Student: Which surface does this nanobody cover? The target is the late promoter transcription accessory protein from Caudoviricetes.

Target sequence: MILKQLVEISSTLQCSLFEAASIYCEEHDLEQEAFVQILDKHVLDQIRNSAVQDRKVRKCIQEPTATLF

Starting nanobody: QVQLVESGGGMVQPGGSLRLSCAASGFPVDFSEFSWVRRAPGKGPEWVSDILWVFGNTWYADSVKGRFTISRDNAKNTLYLQMNSLKPEDTALYYCARLGFSRRGPSTHWGQGTQVTVSS

Tutor: It covers a mostly helical face, where target F18, L44, I47 and A51 form a nonpolar patch between acidic E26 and E27 and basic R55 and R58. Binder F31, L52, F55 and F101 lie on the patch, while the framework meets target L68 and F69. Numbering is sequential along each chain, with no antibody scheme. All structures and outcomes here come from prediction rather than experiment.

Student: Each round is compared with the parent, the best design so far. What does S35F+N57G do?

Tutor: It is a predicted loss, so the parent stays. Binder S35 in CDR1 only grazes target L68, and N57 in CDR2 brushes target R48 and V52. Neither replacement holds a contact, and such small changes leave the loss largely unexplained.

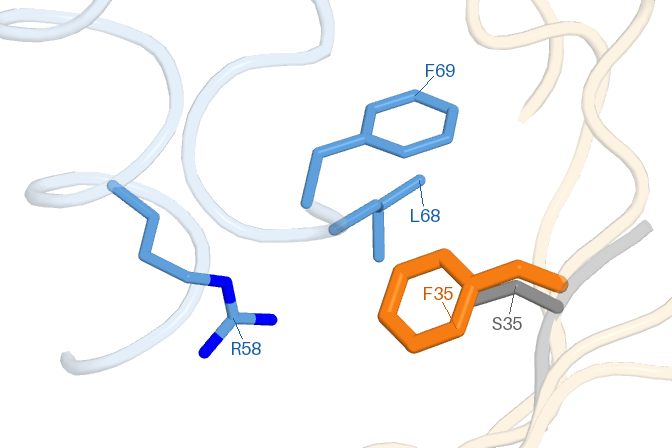
Binder S35F with target R58, L68 and F69, showing the old side chain in gray, the new in orange and target residues in blue. Only one of the repeated predictions is pictured each time, with dashes for its possible hydrogen bonds; only those that persist from model to model count as bonds in the text.

Student: What about P28Y+W59V?

Tutor: The pair underperforms in silico. Tyrosine gives up the CDR1 proline's packing against target C25 and E26. In CDR2, valine keeps target R55 but loses V52, probably for lack of reach. The binder also shifts, and its E33 loses a salt bridge to target R58.

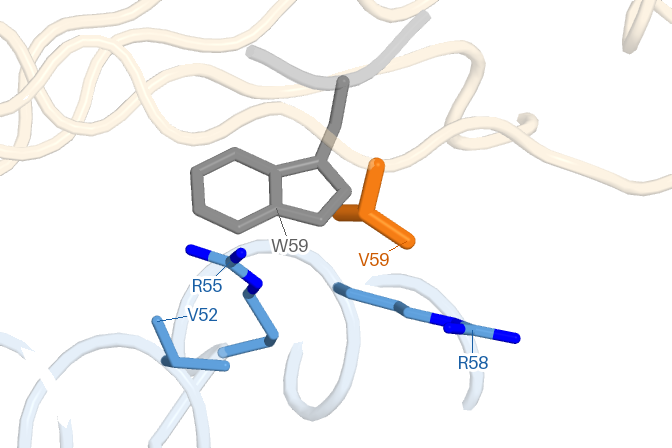
Binder W59V with target V52, R55 and R58.

Student: And F55H alone?

Tutor: It is predicted to bind much more weakly. Binder F55 in CDR2 rests against target F18, L44, I47 and R48, whereas the histidine variant cannot be placed reliably. A smaller, more polar ring seems poorly suited to that greasy surface.

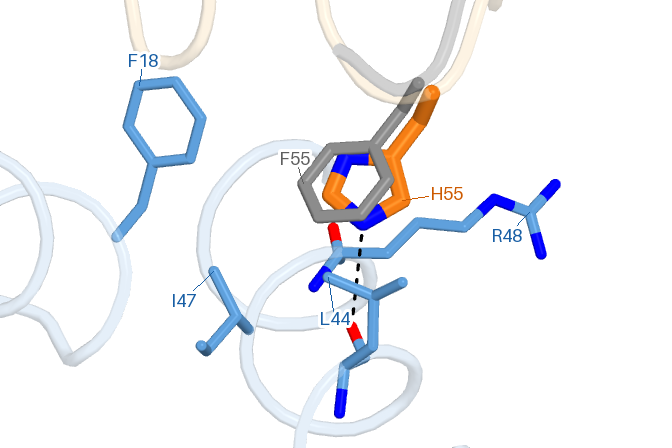
Binder F55H with target F18, L44, I47 and R48.

Student: How does E33Y+N57W fare?

Tutor: It is computed to be strongly unfavorable. Tyrosine removes the CDR1 charge that pairs with target R58, and tryptophan adds bulk near target R48 and V52. No trustworthy arrangement emerges, so neither substitution can be singled out.

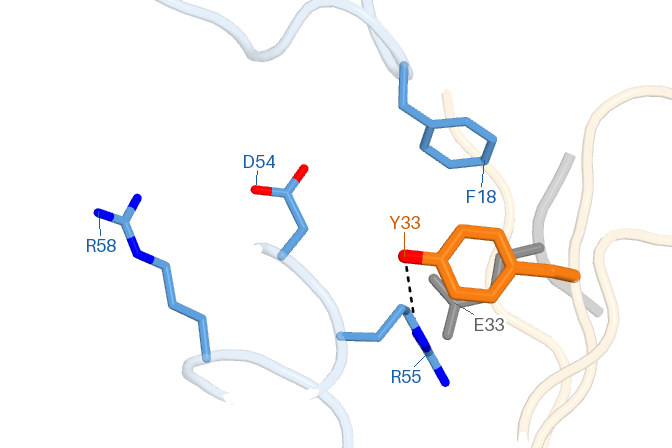
Binder E33Y with target F18, D54, R55 and R58.

Student: What happens with D50Y+F55D?

Tutor: A large predicted loss follows, with the binding geometry uncertain. Tyrosine cannot reproduce the salt bridge from D50 in CDR2 to target R55, and aspartate puts a charge where the parent covers target L44 and I47. Either could be costly.

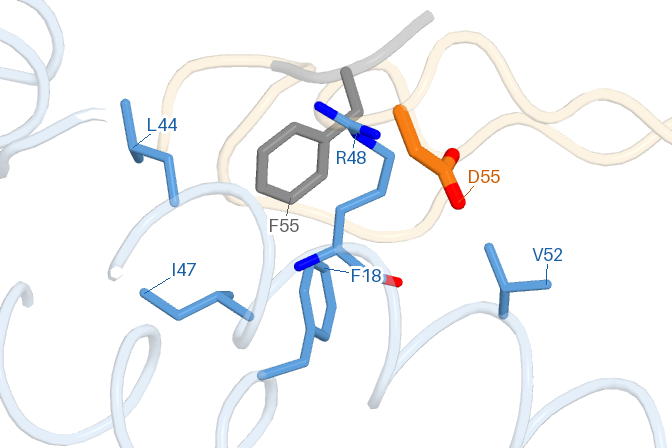
Binder F55D, laid onto the earlier design's pose, with target F18, L44, I47, R48 and V52.

Student: And S35T+F55L?

Tutor: The prediction is essentially unchanged, and the parent stays. Leucine loses target I47 but keeps F18, L44 and R48, adding a backbone hydrogen bond to R48. Binder position 35 trades its light touch on target L68 for packing against F69. Nonpolar character may matter more than aromaticity at 55, although the threonine could be masking a cost.

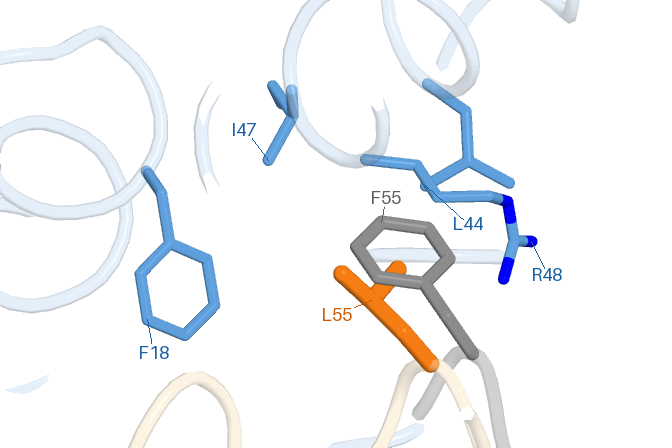
Binder F55L with target F18, L44, I47 and R48.

Student: What does E33F do?

Tutor: It gives a large predicted gain and becomes the parent. Binder position 33 surrenders its salt bridge to target R58 and instead nestles among target F18, A51, R55 and F69. Binder D50 also gains a salt bridge to target K59. This lone substitution earns the credit, probably because a ring buries nonpolar surface that glutamate serves poorly. The earlier tyrosine differs by a hydroxyl, but its effect is entangled with N57W.

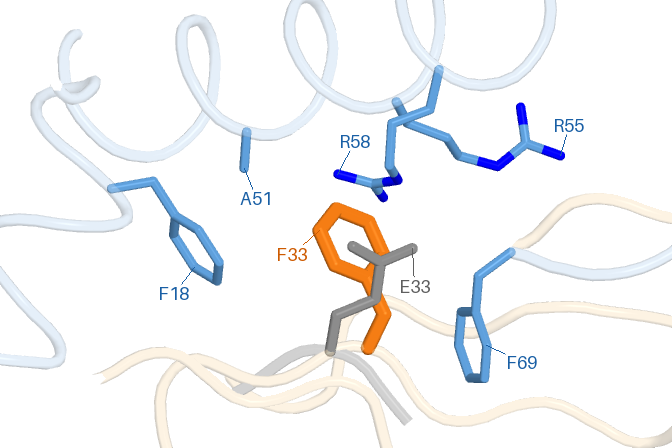
Binder E33F with target F18, A51, R55, R58 and F69.

Student: From that parent, what about S32K+F33L?

Tutor: It underperforms badly in silico. Where binder S32 only skims target F18, lysine makes a hydrogen bond to target S22 and a salt bridge to E26. Leucine, however, retains just a faint touch on target F18. The new polar contacts apparently cannot replace the ring's packing.

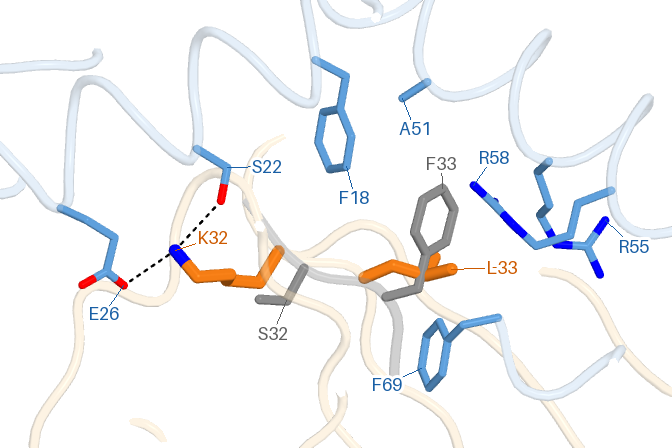
Binder S32K+F33L with target F18, S22, E26, A51, R55, R58 and F69.

Student: How about F55Y+A97L?

Tutor: That is expected to hurt greatly. In the parent, F55 meets target L44, I47 and R48, and A97 in CDR3 meets target F69. The variant has no dependable placement. A buried hydroxyl or a crowded leucine might be responsible.

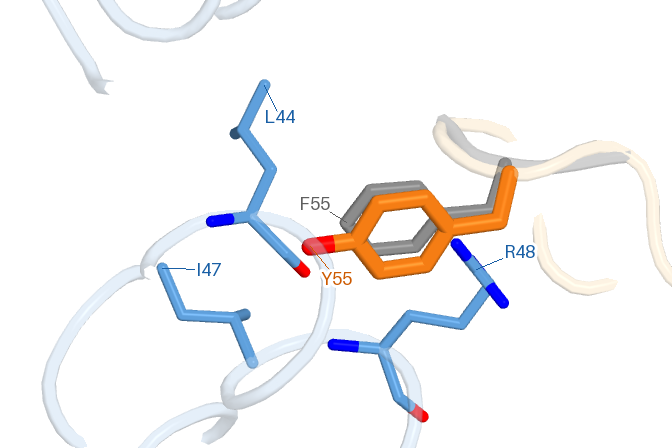
Binder F55Y, laid onto the earlier design's pose, with target L44, I47 and R48.

Student: And N57D+T108I?

Tutor: It is computed to be unfavorable. Aspartate turns a glancing contact with target R48 into a salt bridge, and isoleucine in CDR3 lies against target F69 as threonine does. The backbone hydrogen bond to target S22 passes from binder F101 to F31. These contacts do not explain the loss.

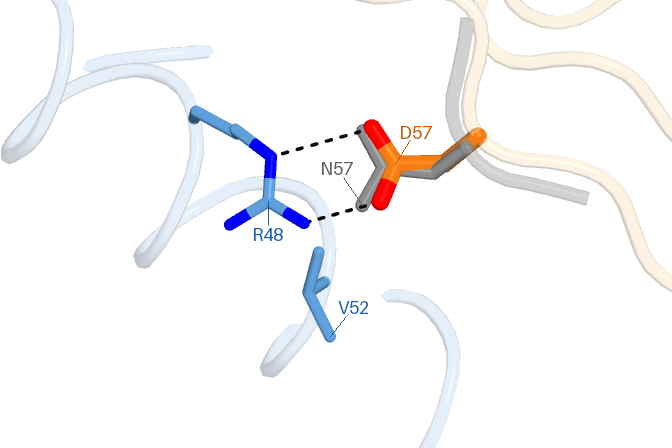
Binder N57D with target R48 and V52.

Student: What comes of F31Y+W59Y?

Tutor: Much weaker binding is predicted. Binder F31 in CDR1 sits among target F18, A21, S22, C25 and F35, but in the shifted complex its replacement meets target E33. Binder position 59 leaves target V52 and R55 for L44, and binder F33 loses target F18 and A51. The pocket around position 31 may not accept a hydroxyl, though either substitution could drive the shift.

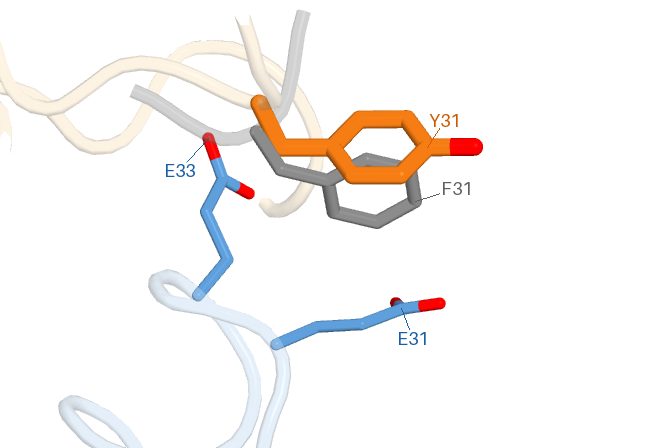
Binder F31Y, with the old binder laid onto the new pose, beside target E31 and E33.

Student: What about F33V+V54W?

Tutor: This round is a large predicted loss. Valine keeps target F18 but loses A51, R55 and F69. Tryptophan in CDR2 exchanges target Q32 for target E33 and V36, while binder F55 loses target L44. As with leucine, a smaller side chain at binder position 33 plausibly underfills the site.

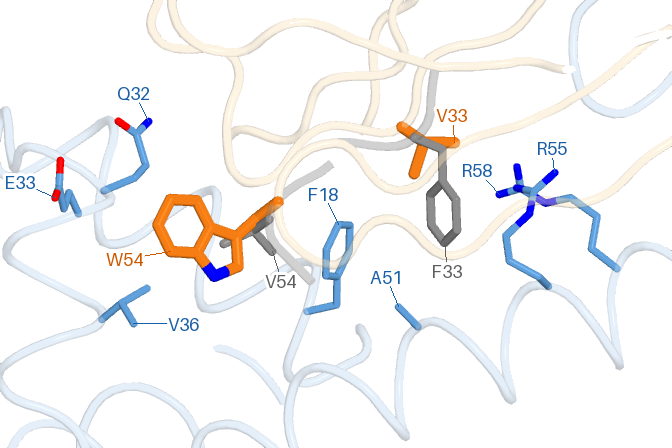
Binder F33V+V54W with target F18, Q32, E33, V36, A51, R55 and R58.

Student: And W59D+T108I?

Tutor: The combination is computed to be very unfavorable. Aspartate scarcely reaches target R55, where tryptophan covers both V52 and R55. The binder shifts, its I108 meets target I61 instead of F69, and its D50 loses target K59. An opposite charge near arginine seems a poor substitute for broad packing.

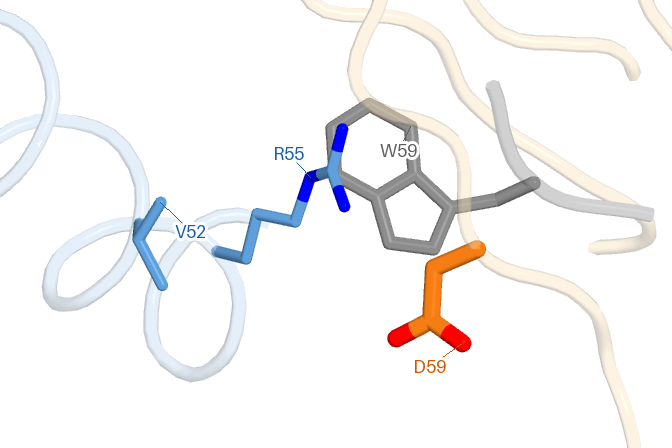
Binder W59D with target V52 and R55.

Student: How does D30L+T108I do?

Tutor: It outperforms the parent in silico, and both substitutions carry forward. Binder D30 in CDR1 touches target Q32; leucine keeps that contact, adds a backbone hydrogen bond there and reaches target E33. Removing a negative charge beside that glutamate may help. Binder position 108 loses steady contact with target F69 in this model, which points toward D30L without isolating it.

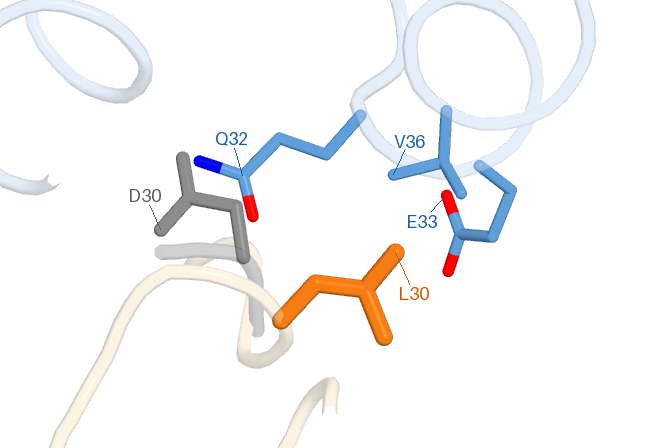
Binder D30L with target Q32, E33 and V36.

Student: What about L30F+N57D?

Tutor: This variant is predicted to bind more tightly and becomes the parent. Phenylalanine preserves leucine's contacts with target Q32 and E33, while aspartate replaces a marginal contact with a salt bridge to target R48. Binder F33 also regains target F69. Since N57D forms the same bridge in an earlier losing pair, the gain may come from the broader ring or depend on the combination.

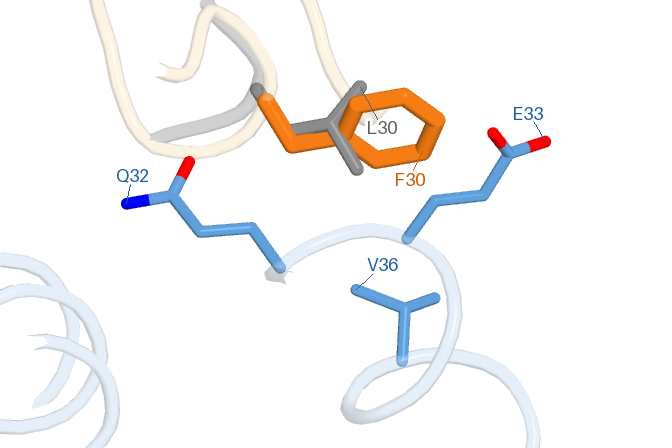
Binder L30F with target Q32, E33 and V36.

Student: And W59F alone?

Tutor: It is expected to hurt. Phenylalanine holds target R55 but loses V52, and binder F33 and W47 lose target F69 and L68, respectively. Tryptophan's larger ring system appears necessary to span V52 and R55, which no replacement tried manages.

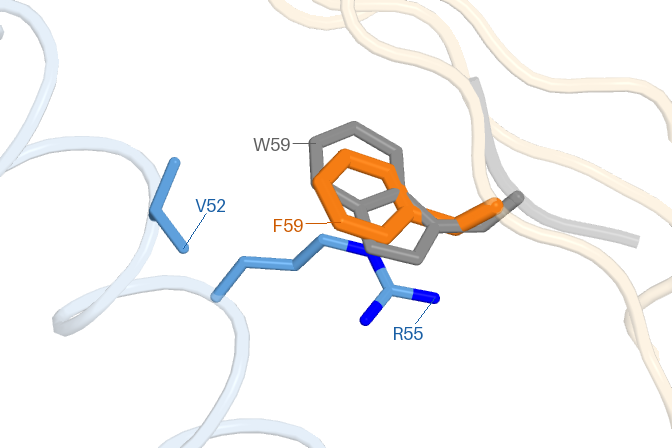
Binder W59F with target V52 and R55.

Student: What does D50G+L99F do?

Tutor: It underperforms in silico. In CDR3, phenylalanine extends leucine's contact with target F69 to K56 and C60. Glycine, however, removes the salt bridges to target R55 and K59, and binder F33 loses target F18 and A51. The added contacts seem to come at the expense of central ones.

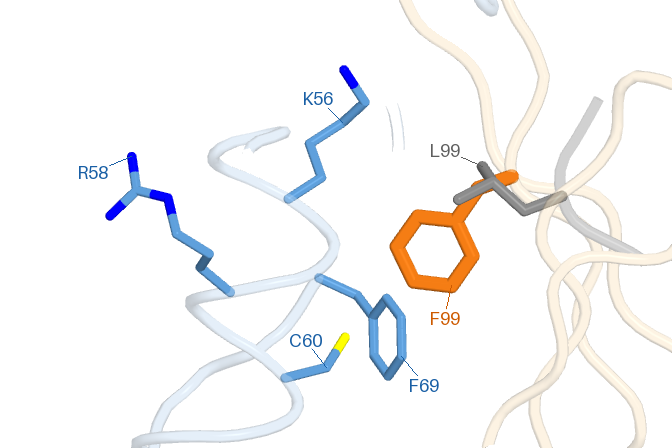
Binder L99F with target K56, R58, C60 and F69.

Student: And F55E+I108F?

Tutor: The result is a predicted loss, so the parent stays. Glutamate still meets target L44 and R48, but loses I47 and approaches target D45, where repulsion is likely. The binder shifts, and its position 108 leaves target F69 for a slight brush with I61.

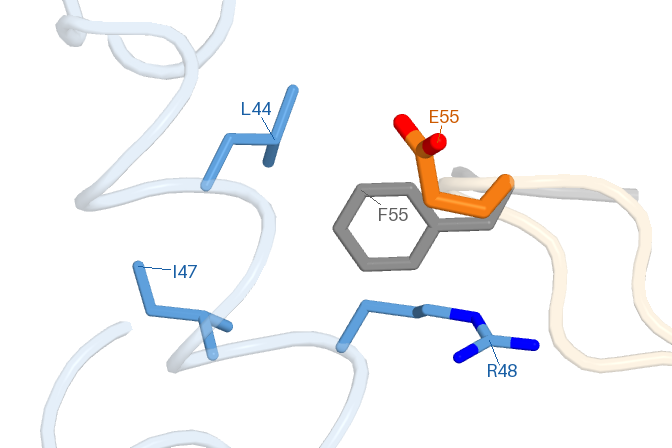
Binder F55E with target L44, I47 and R48.

Student: Which design is best overall?

Tutor: The one carrying D30F+E33F+N57D+T108I, a large predicted gain over the start, with a confidently modelled interface.

Its sequence: QVQLVESGGGMVQPGGSLRLSCAASGFPVFFSFFSWVRRAPGKGPEWVSDILWVFGDTWYADSVKGRFTISRDNAKNTLYLQMNSLKPEDTALYYCARLGFSRRGPSIHWGQGTQVTVSS

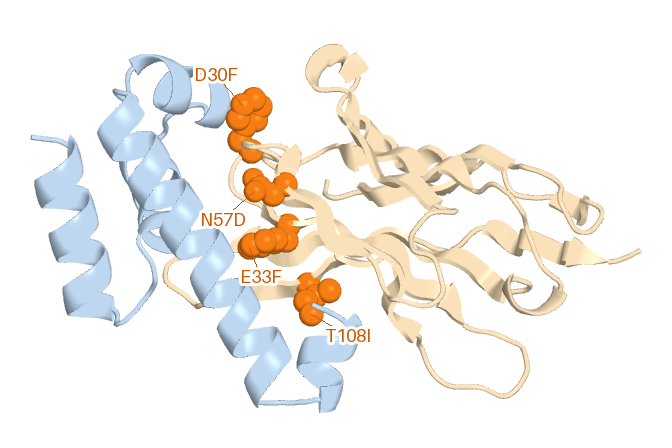
The whole final complex, with the target pale blue, the binder pale orange and side chains differing from the start as orange spheres.

Student: What does this target want from a binder?

Tutor: The predictions favor a nonpolar core. The clearest case is phenylalanine at binder position 33, against target F18, A51, R55 and F69. They also favor keeping binder F31 in its pocket, phenylalanine or perhaps leucine at 55, and tryptophan at 59.

Around that core, paired substitutions give more tentative support to a large nonpolar side chain at binder position 30, D50 facing target R55 and K59, and possibly D57 facing target R48. Binder I108 has no demonstrated benefit of its own.

The predictions disfavor polar or charged side chains at binder position 55 and smaller ones at 59 and probably 33. Every variant with tyrosine at 31, 33 or 55 also fares badly, though always alongside another substitution. Avoid buying a peripheral salt bridge or contact at the cost of packing in the core.